# Side-chain recognition between a minibinder and a phage integrase SAM-like domain protein

The target was a phage integrase SAM-like domain-containing protein from Parabacteroides.

Target sequence: MTQNIFVYMDFQVARKREAGKDSTADLYRVVRNRLYRFWKGASLQWTDITTAMVDDFGGSLRAEGLAVNTVNSYLSSFRALCHTALREGLPGPACDPFAGLHLKREE

Starting minibinder: MSEEEIERKAWRIIAIFLRYLIKQFKAGEEEKSPAGLVPYLLELLGYAPLPEEVRKRAKEIIASRTPEELVKEVLSED

This is the structural model for those sequences.
Amino acid sequence: MTQNIFVYMDFQVARKREAGKDSTADLYRVVRNRLYRFWKGASLQWTDITTAMVDDFGGSLRAEGLAVNTVNSYLSSFRALCHTALREGLPGPACDPFAGLHLKREE
Amino acid sequence: MSEEEIERKAWRIIAIFLRYLIKQFKAGEEEKSPAGLVPYLLELLGYAPLPEEVRKRAKEIIASRTPEELVKEVLSED
């Protein structure tokens, strides 16, 4: 069964919106849209989410001129979506694609 | 669950998802016709934690009309 992760992200946005969590829903929707543009509108599979892909996505956000804190917020939200998928029994990324990511925070 | 409850819940979830999709695909760079929204809507129904009778009825509702009619009914436009 093929899964389109953009559809899962849309489900997450809709779920947050229905729960009244509009700020989170807005953030997830922005991340979803930026990822869709970065991926050129193709179907995104869990196996496509690798450390290299996440690094390249972060690079594309910085190339747009977004502030460091904004890029970090978008990447953290992307990570949260992936973690939620795993908790809900979806395949999720095979390895931690965020392991090589330095979000410039006190971890 | 009564037939009336099933129908109401099926229309509610269709409305929530379809209204979201319409906004999403008008505001982004991925414009889609009503026909293009239907596959997305069907996949969204697969993720939702719905009673199976509600999910089945929602799929029947979608299949029983054209995508254009479905959008019109959800938006309450004439």

All structures and effects on binding described here were a prediction model's estimates, plausible but never measured.

## R12->N, Y20->W and Y40->W

With R12->N and Y20->W in the binder's first helix and Y40->W in its second, computed binding fell sharply. Originally, R12 formed a salt bridge with target E18, Y20 hydrogen-bonded to target D10, and Y40 rested on target V7. The mutant could not be placed reliably. Losing a charge and two hydroxyls while adding bulk may have hurt, but no single mutation could be blamed.

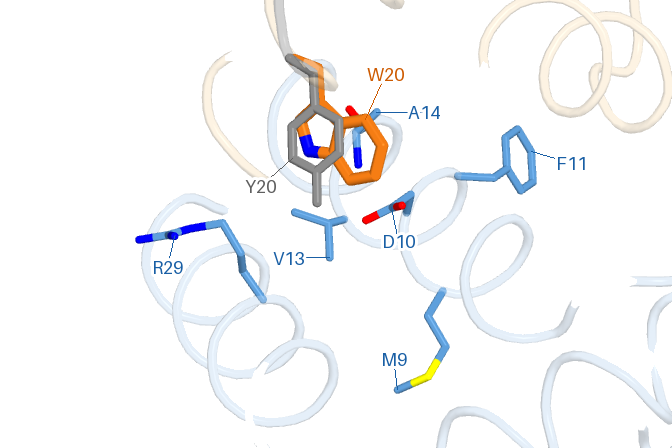
Y20->W overlaid on the earlier pose near target D10, V13 and A14, with the old side chain gray, the new one orange and target residues blue. In every panel, a dashed line is a polar contact in that particular model; the description keeps to bonds found in a majority of the models.

## I16->R

The first-helix mutant I16->R ranked far worse than the starting design. Isoleucine had lain against target E18. Arginine might seem a natural partner for that glutamate, yet the model found no convincing binding arrangement. Perhaps the site needed compact nonpolar packing, with binder R12 already supplying the complementary charge.

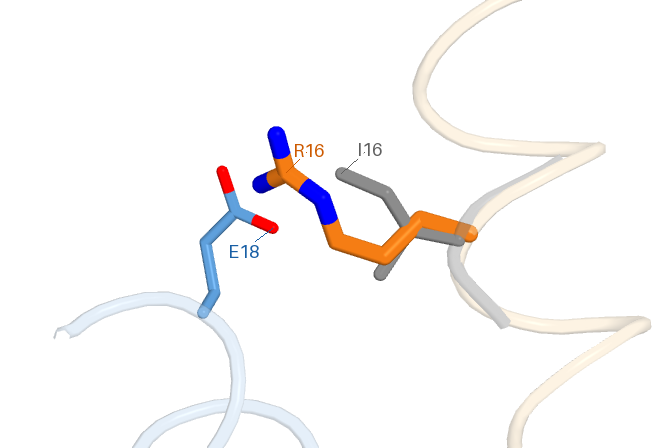
I16->R overlaid on the earlier pose beside target E18.

## Y20->E, L44->F and A48->L

Combining Y20->E, second-helix L44->F and loop mutation A48->L lowered computed binding. Y20 had covered target D10, V13 and A14, L44 had met target V7, D10 and F11, and A48 had grazed F11. The mutant's placement was uncertain. Repulsion between the new glutamate and D10 was plausible, as was crowding by the two enlarged side chains.

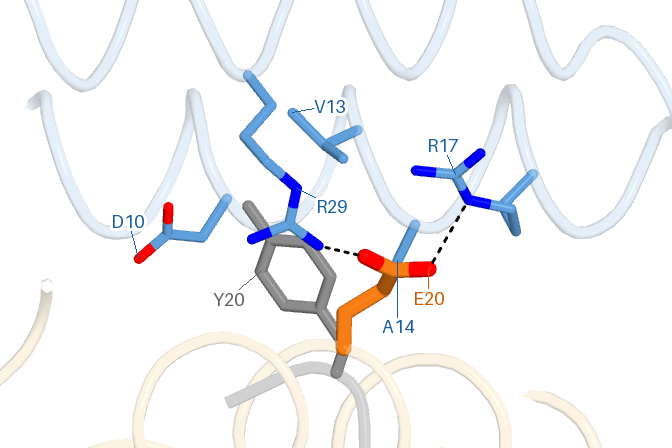
Y20->E with target D10, V13, A14, R17 and R29.

## F17->L

F17->L, in the first helix, made the design less likely to bind, by the model. Phenylalanine had packed against target F11 and A14, whereas the leucine mutant had no dependable pose. Since leucine is also nonpolar, the result suggested that this patch needed the reach or flat face of a ring.

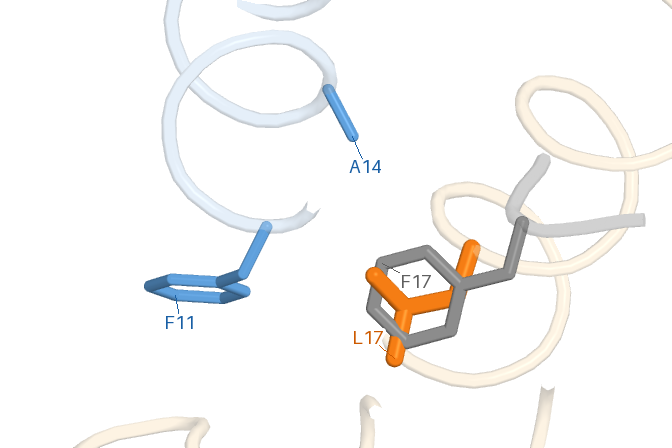
F17->L with target F11 and A14.

## Y47->F

With Y47->F in the second helix, computed binding rose sharply, and this mutant replaced the start as the best design so far. Phenylalanine kept tyrosine's contacts with target V7, Y8, F11 and L90 and added Q3, although binder E43 lost a hydrogen bond to the backbone of target N4. Burying a hydroxyl without a partner is costly, which may explain why this largely nonpolar patch favored the plain ring.

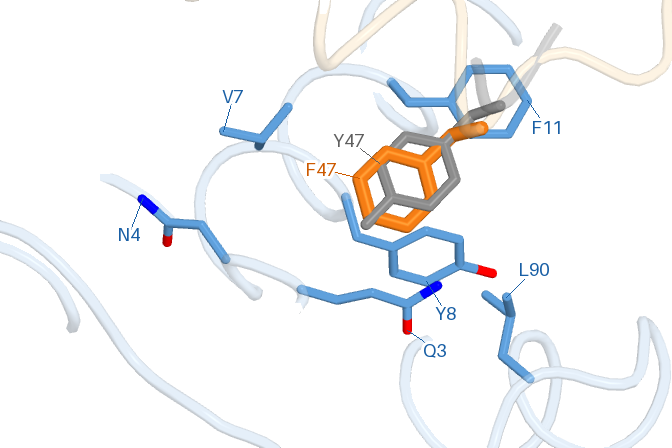
Y47->F among target Q3, N4, V7, Y8, F11 and L90.

## F17->Y, K23->E and P49->K

The mutant carrying F17->Y, K23->E and P49->K ranked better, and all three mutations were carried forward. Y17 preserved the ring's packing against target F11 and A14. In the first helix, E23 brushed target R29, where lysine had made no lasting contact, while loop residue K49 gave up proline's contact with target F11. A negative charge near R29 may have helped, but the contributions were not separated.

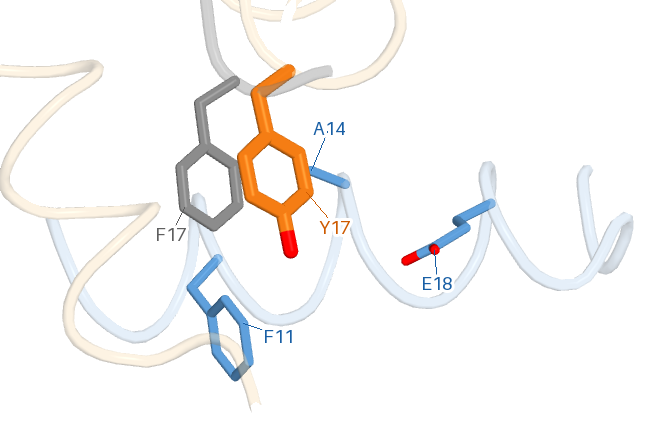
F17->Y with target F11, A14 and E18.

## Y20->R

Y20->R ranked far worse than the best design so far. Tyrosine had both hydrogen-bonded to target D10 and covered target V13 and A14. Arginine could in principle pair with the aspartate, but no reliable complex emerged. A flexible, charged chain was probably a poor substitute for a rigid ring with a polar tip.

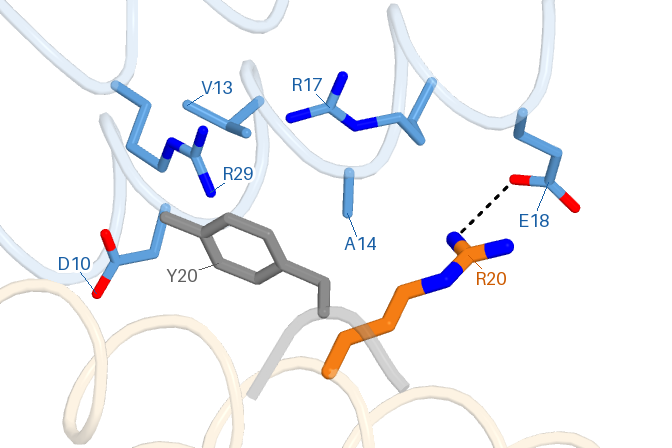
Y20->R with target D10, V13, A14, R17, E18 and R29.

## F25->E

Computed binding dropped steeply with F25->E in the first helix. Phenylalanine had only skimmed target D10 and R32, and glutamate held no steady contact. Elsewhere, binder E23 gained a salt bridge with target R17, and binder Q24 and E29 gained contacts with target R29 and N33, respectively. These changes did not explain the decline; the ring may have supported the binder's own fold.

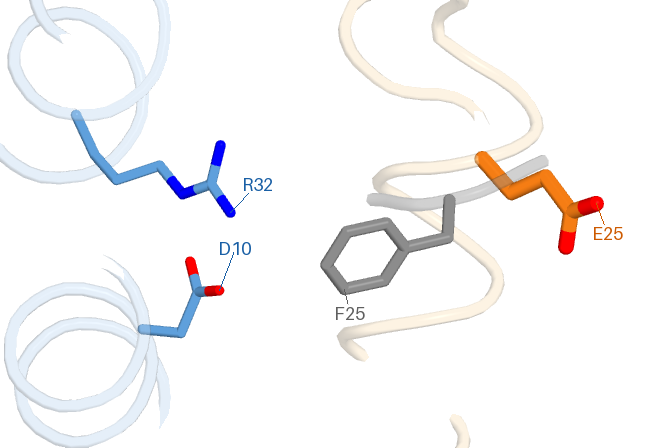
F25->E with target D10 and R32.

## I13->L, E43->L and L44->I

Together, I13->L in the first helix and E43->L and L44->I in the second made predicted binding much less likely. I13 had lightly touched target E18, while E43 and L44 had leaned on target V7 and F11, respectively. The mutant could not be positioned with confidence, leaving the cause unresolved. Exchanging leucine and isoleucine preserves size but moves a branch, which can disturb helix packing.

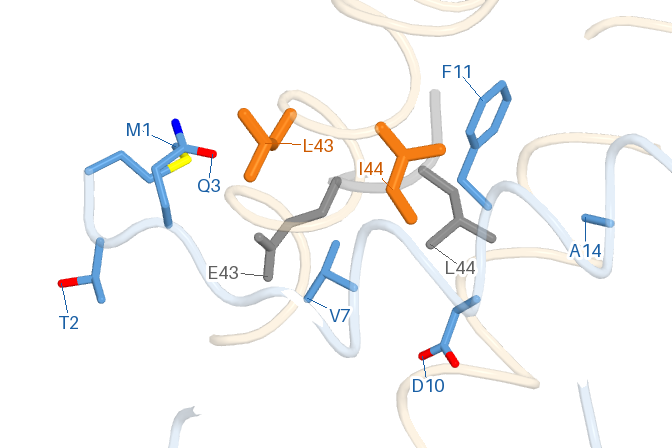
L44->I and E43->L near target Q3, V7, D10 and F11.

## E29->R

The mutant with E29->R, in the binder's loop, ranked far worse. Glutamate had made only glancing contact with target Y36, and arginine left the binding mode uncertain. So small a contact hardly explained the loss, but the charge reversal may have brought repulsion from target R32 and R37.

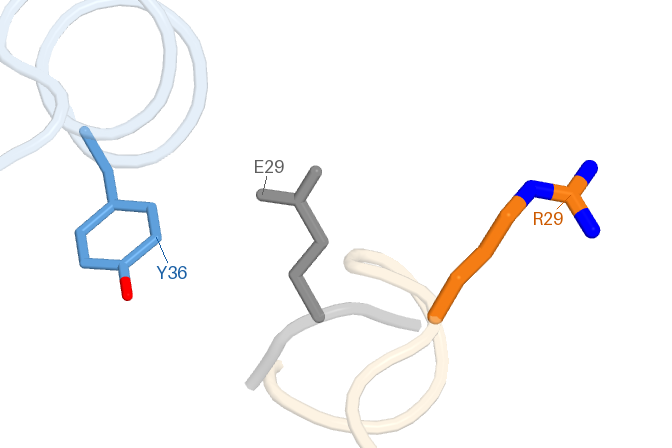
Binder E29->R overlaid on the earlier pose beside target Y36.

## I13->A, I16->V and L44->V

I13->A, I16->V and L44->V together sent computed binding far down. Both isoleucines had touched target E18, I13 only faintly, and L44 had met target F11. With all three shortened, the model settled on no clear pose. Lost nonpolar packing was a possible cause, though the result gave no verdict on any one mutation.

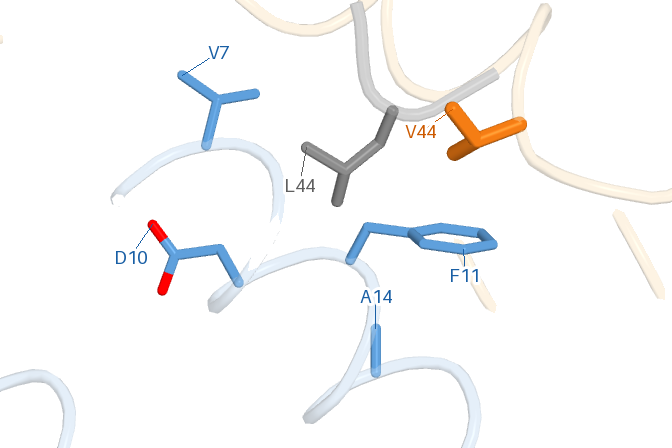
L44->V overlaid on the earlier pose near target V7, D10, F11 and A14.

## Y17->F, E23->K and E30->S

Two reversions, Y17->F and E23->K, joined with loop mutation E30->S, ranked far worse. F17 still packed against target F11 and A14, but K23 lost the light touch on target R29. S30 kept neither glutamate's salt bridge with target R32 nor its packing against target Y36. That was the clearest structural loss, although the reversions could also have contributed.

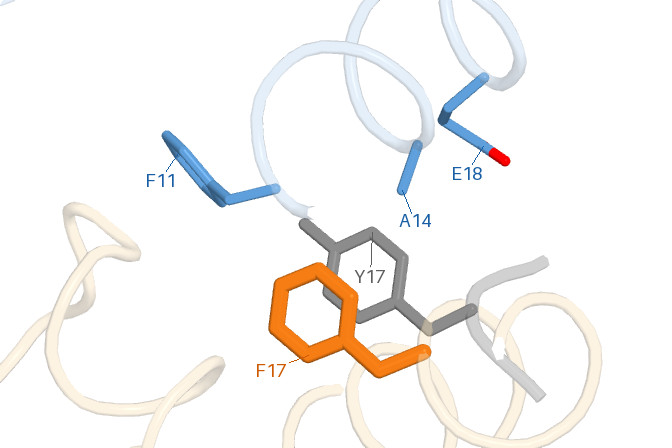
Y17->F with target F11, A14 and E18.

## L44->V

L44->V alone raised computed binding and became part of the best design so far. Leucine had by then packed only against target F11, whereas valine met both D10 and F11. Binder Y17 gained packing and a hydrogen bond with target E18, and binder R12 a hydrogen bond to its backbone, while binder E43 left target V7.

The shorter side chain may have let the helices settle differently against the target. The earlier decline with I13->A, I16->V and L44->V therefore probably arose from the other mutations or from the combination.

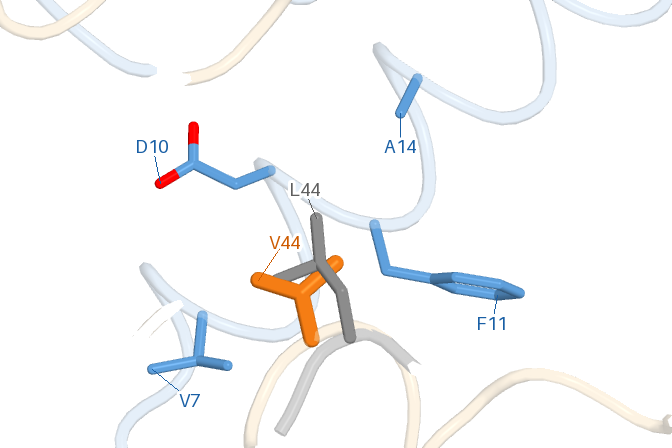
L44->V with target V7, D10, F11 and A14.

## I16->V, Y17->S and E29->N

By the model, the mutant with I16->V, Y17->S and E29->N was much less likely to bind. V16 still reached target E18, but S17 merely grazed target A14, giving up tyrosine's packing and its hydrogen bond to E18. N29 lost the salt bridge that E29 now made with target R37, and binder V44 parted from target D10. The missing ring and charge were the likeliest causes, though neither was isolated.

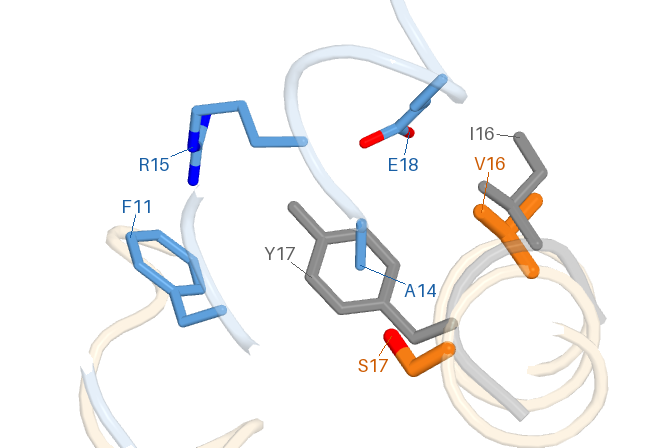
Y17->S and I16->V with target F11, A14, R15 and E18.

## L21->F

L21->F, in the first helix, greatly reduced computed binding. Both side chains packed against target D10, but with phenylalanine, binder R12 and Y17 lost their hydrogen bonds to target E18, and Y17 its packing there. Binder E43 returned to target V7. The larger ring seemed to undo much of the adjustment that had accompanied L44->V.

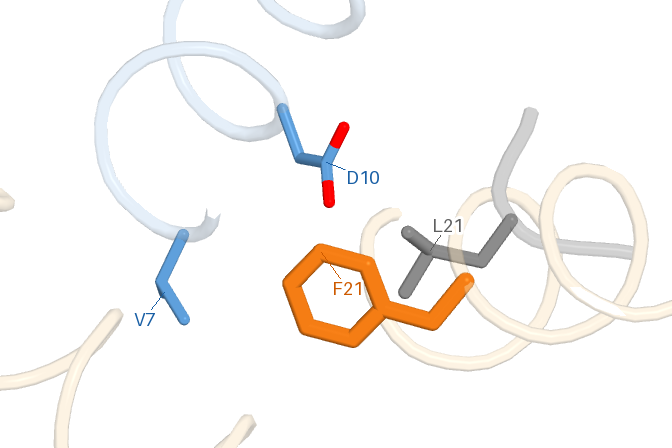
L21->F with target V7 and D10.

## F47->Y

The reversion F47->Y ranked far worse. Phenylalanine had nestled among target Q3, V7, Y8, F11 and L90, and restoring the hydroxyl left no trustworthy pose. The exchange thus pointed the same way in both directions, consistent with a site that favored a wholly nonpolar ring.

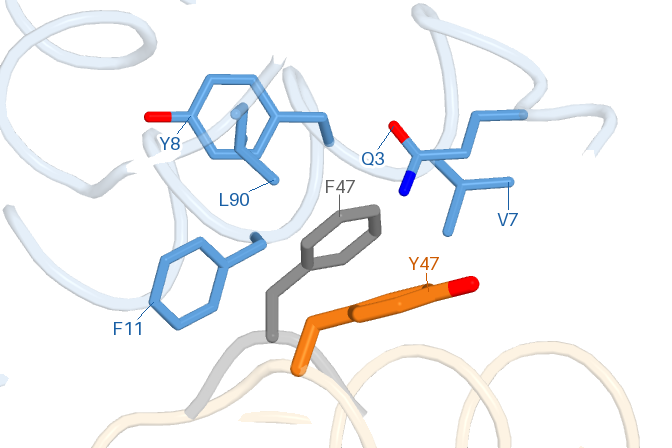
F47->Y overlaid on the earlier pose among target Q3, V7, Y8, F11 and L90.

## E29->R with V44 in place

When E29->R was made in the design containing V44, computed binding went down steeply. Here binder E29 had formed a salt bridge with target R37, and the mutant lacked a well-defined complex. Like charges probably replaced an attraction with a repulsion, in keeping with the poorer ranking of every mutant that removed this glutamate.

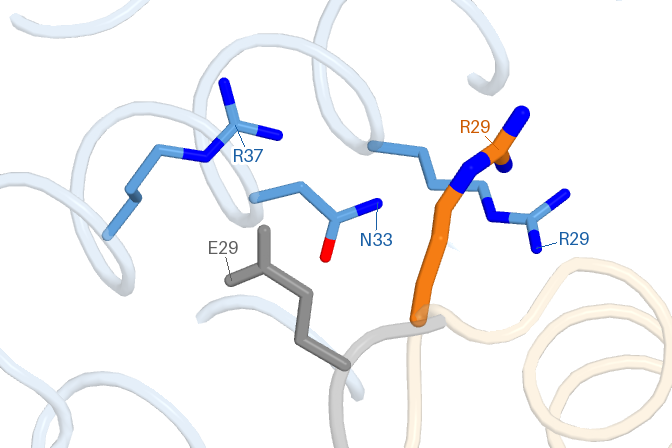
Binder E29->R overlaid on the earlier pose near target R29, N33 and R37.

## The resulting design

The best design overall carried F17->Y, K23->E, L44->V, Y47->F and P49->K. It ranked far better than the start, and its interface was predicted with confidence.

Final sequence: MSEEEIERKAWRIIAIYLRYLIEQFKAGEEEKSPAGLVPYLLEVLGFAKLPEEVRKRAKEIIASRTPEELVKEVLSED

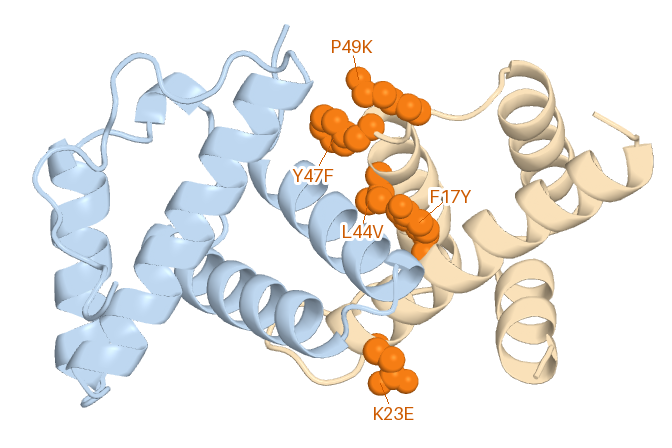
The final complex, with the target pale blue, the binder pale orange and side chains that differ from the start as orange spheres.

## What this target wanted from a binder

The predictions favored an interface built around aromatic rings. Binder position 47 suited phenylalanine, against target V7, Y8, F11 and L90. Tyrosine suited positions 17 and 20, where the rings covered nonpolar surface and the hydroxyls could reach target E18 and D10, respectively. Aliphatic side chains fitted around them: isoleucine at 16, leucine at 21 and the smaller valine at 44.

The favored design also set acidic loop residues at 29 and 30 opposite target R37 and R32. Further modelled hydrogen bonds joined binder R12 to the backbone of target E18, binder Q24 to target R29 and N33, and binder Y40 to target D10, though none of these three positions was tested alone.

The predictions disfavored a hydroxyl at 47, loss of the ring at 17 or 20, a bulky ring at 21, glutamate at 25, and arginine at 16, 20 or 29, even where an acidic target residue lay close by.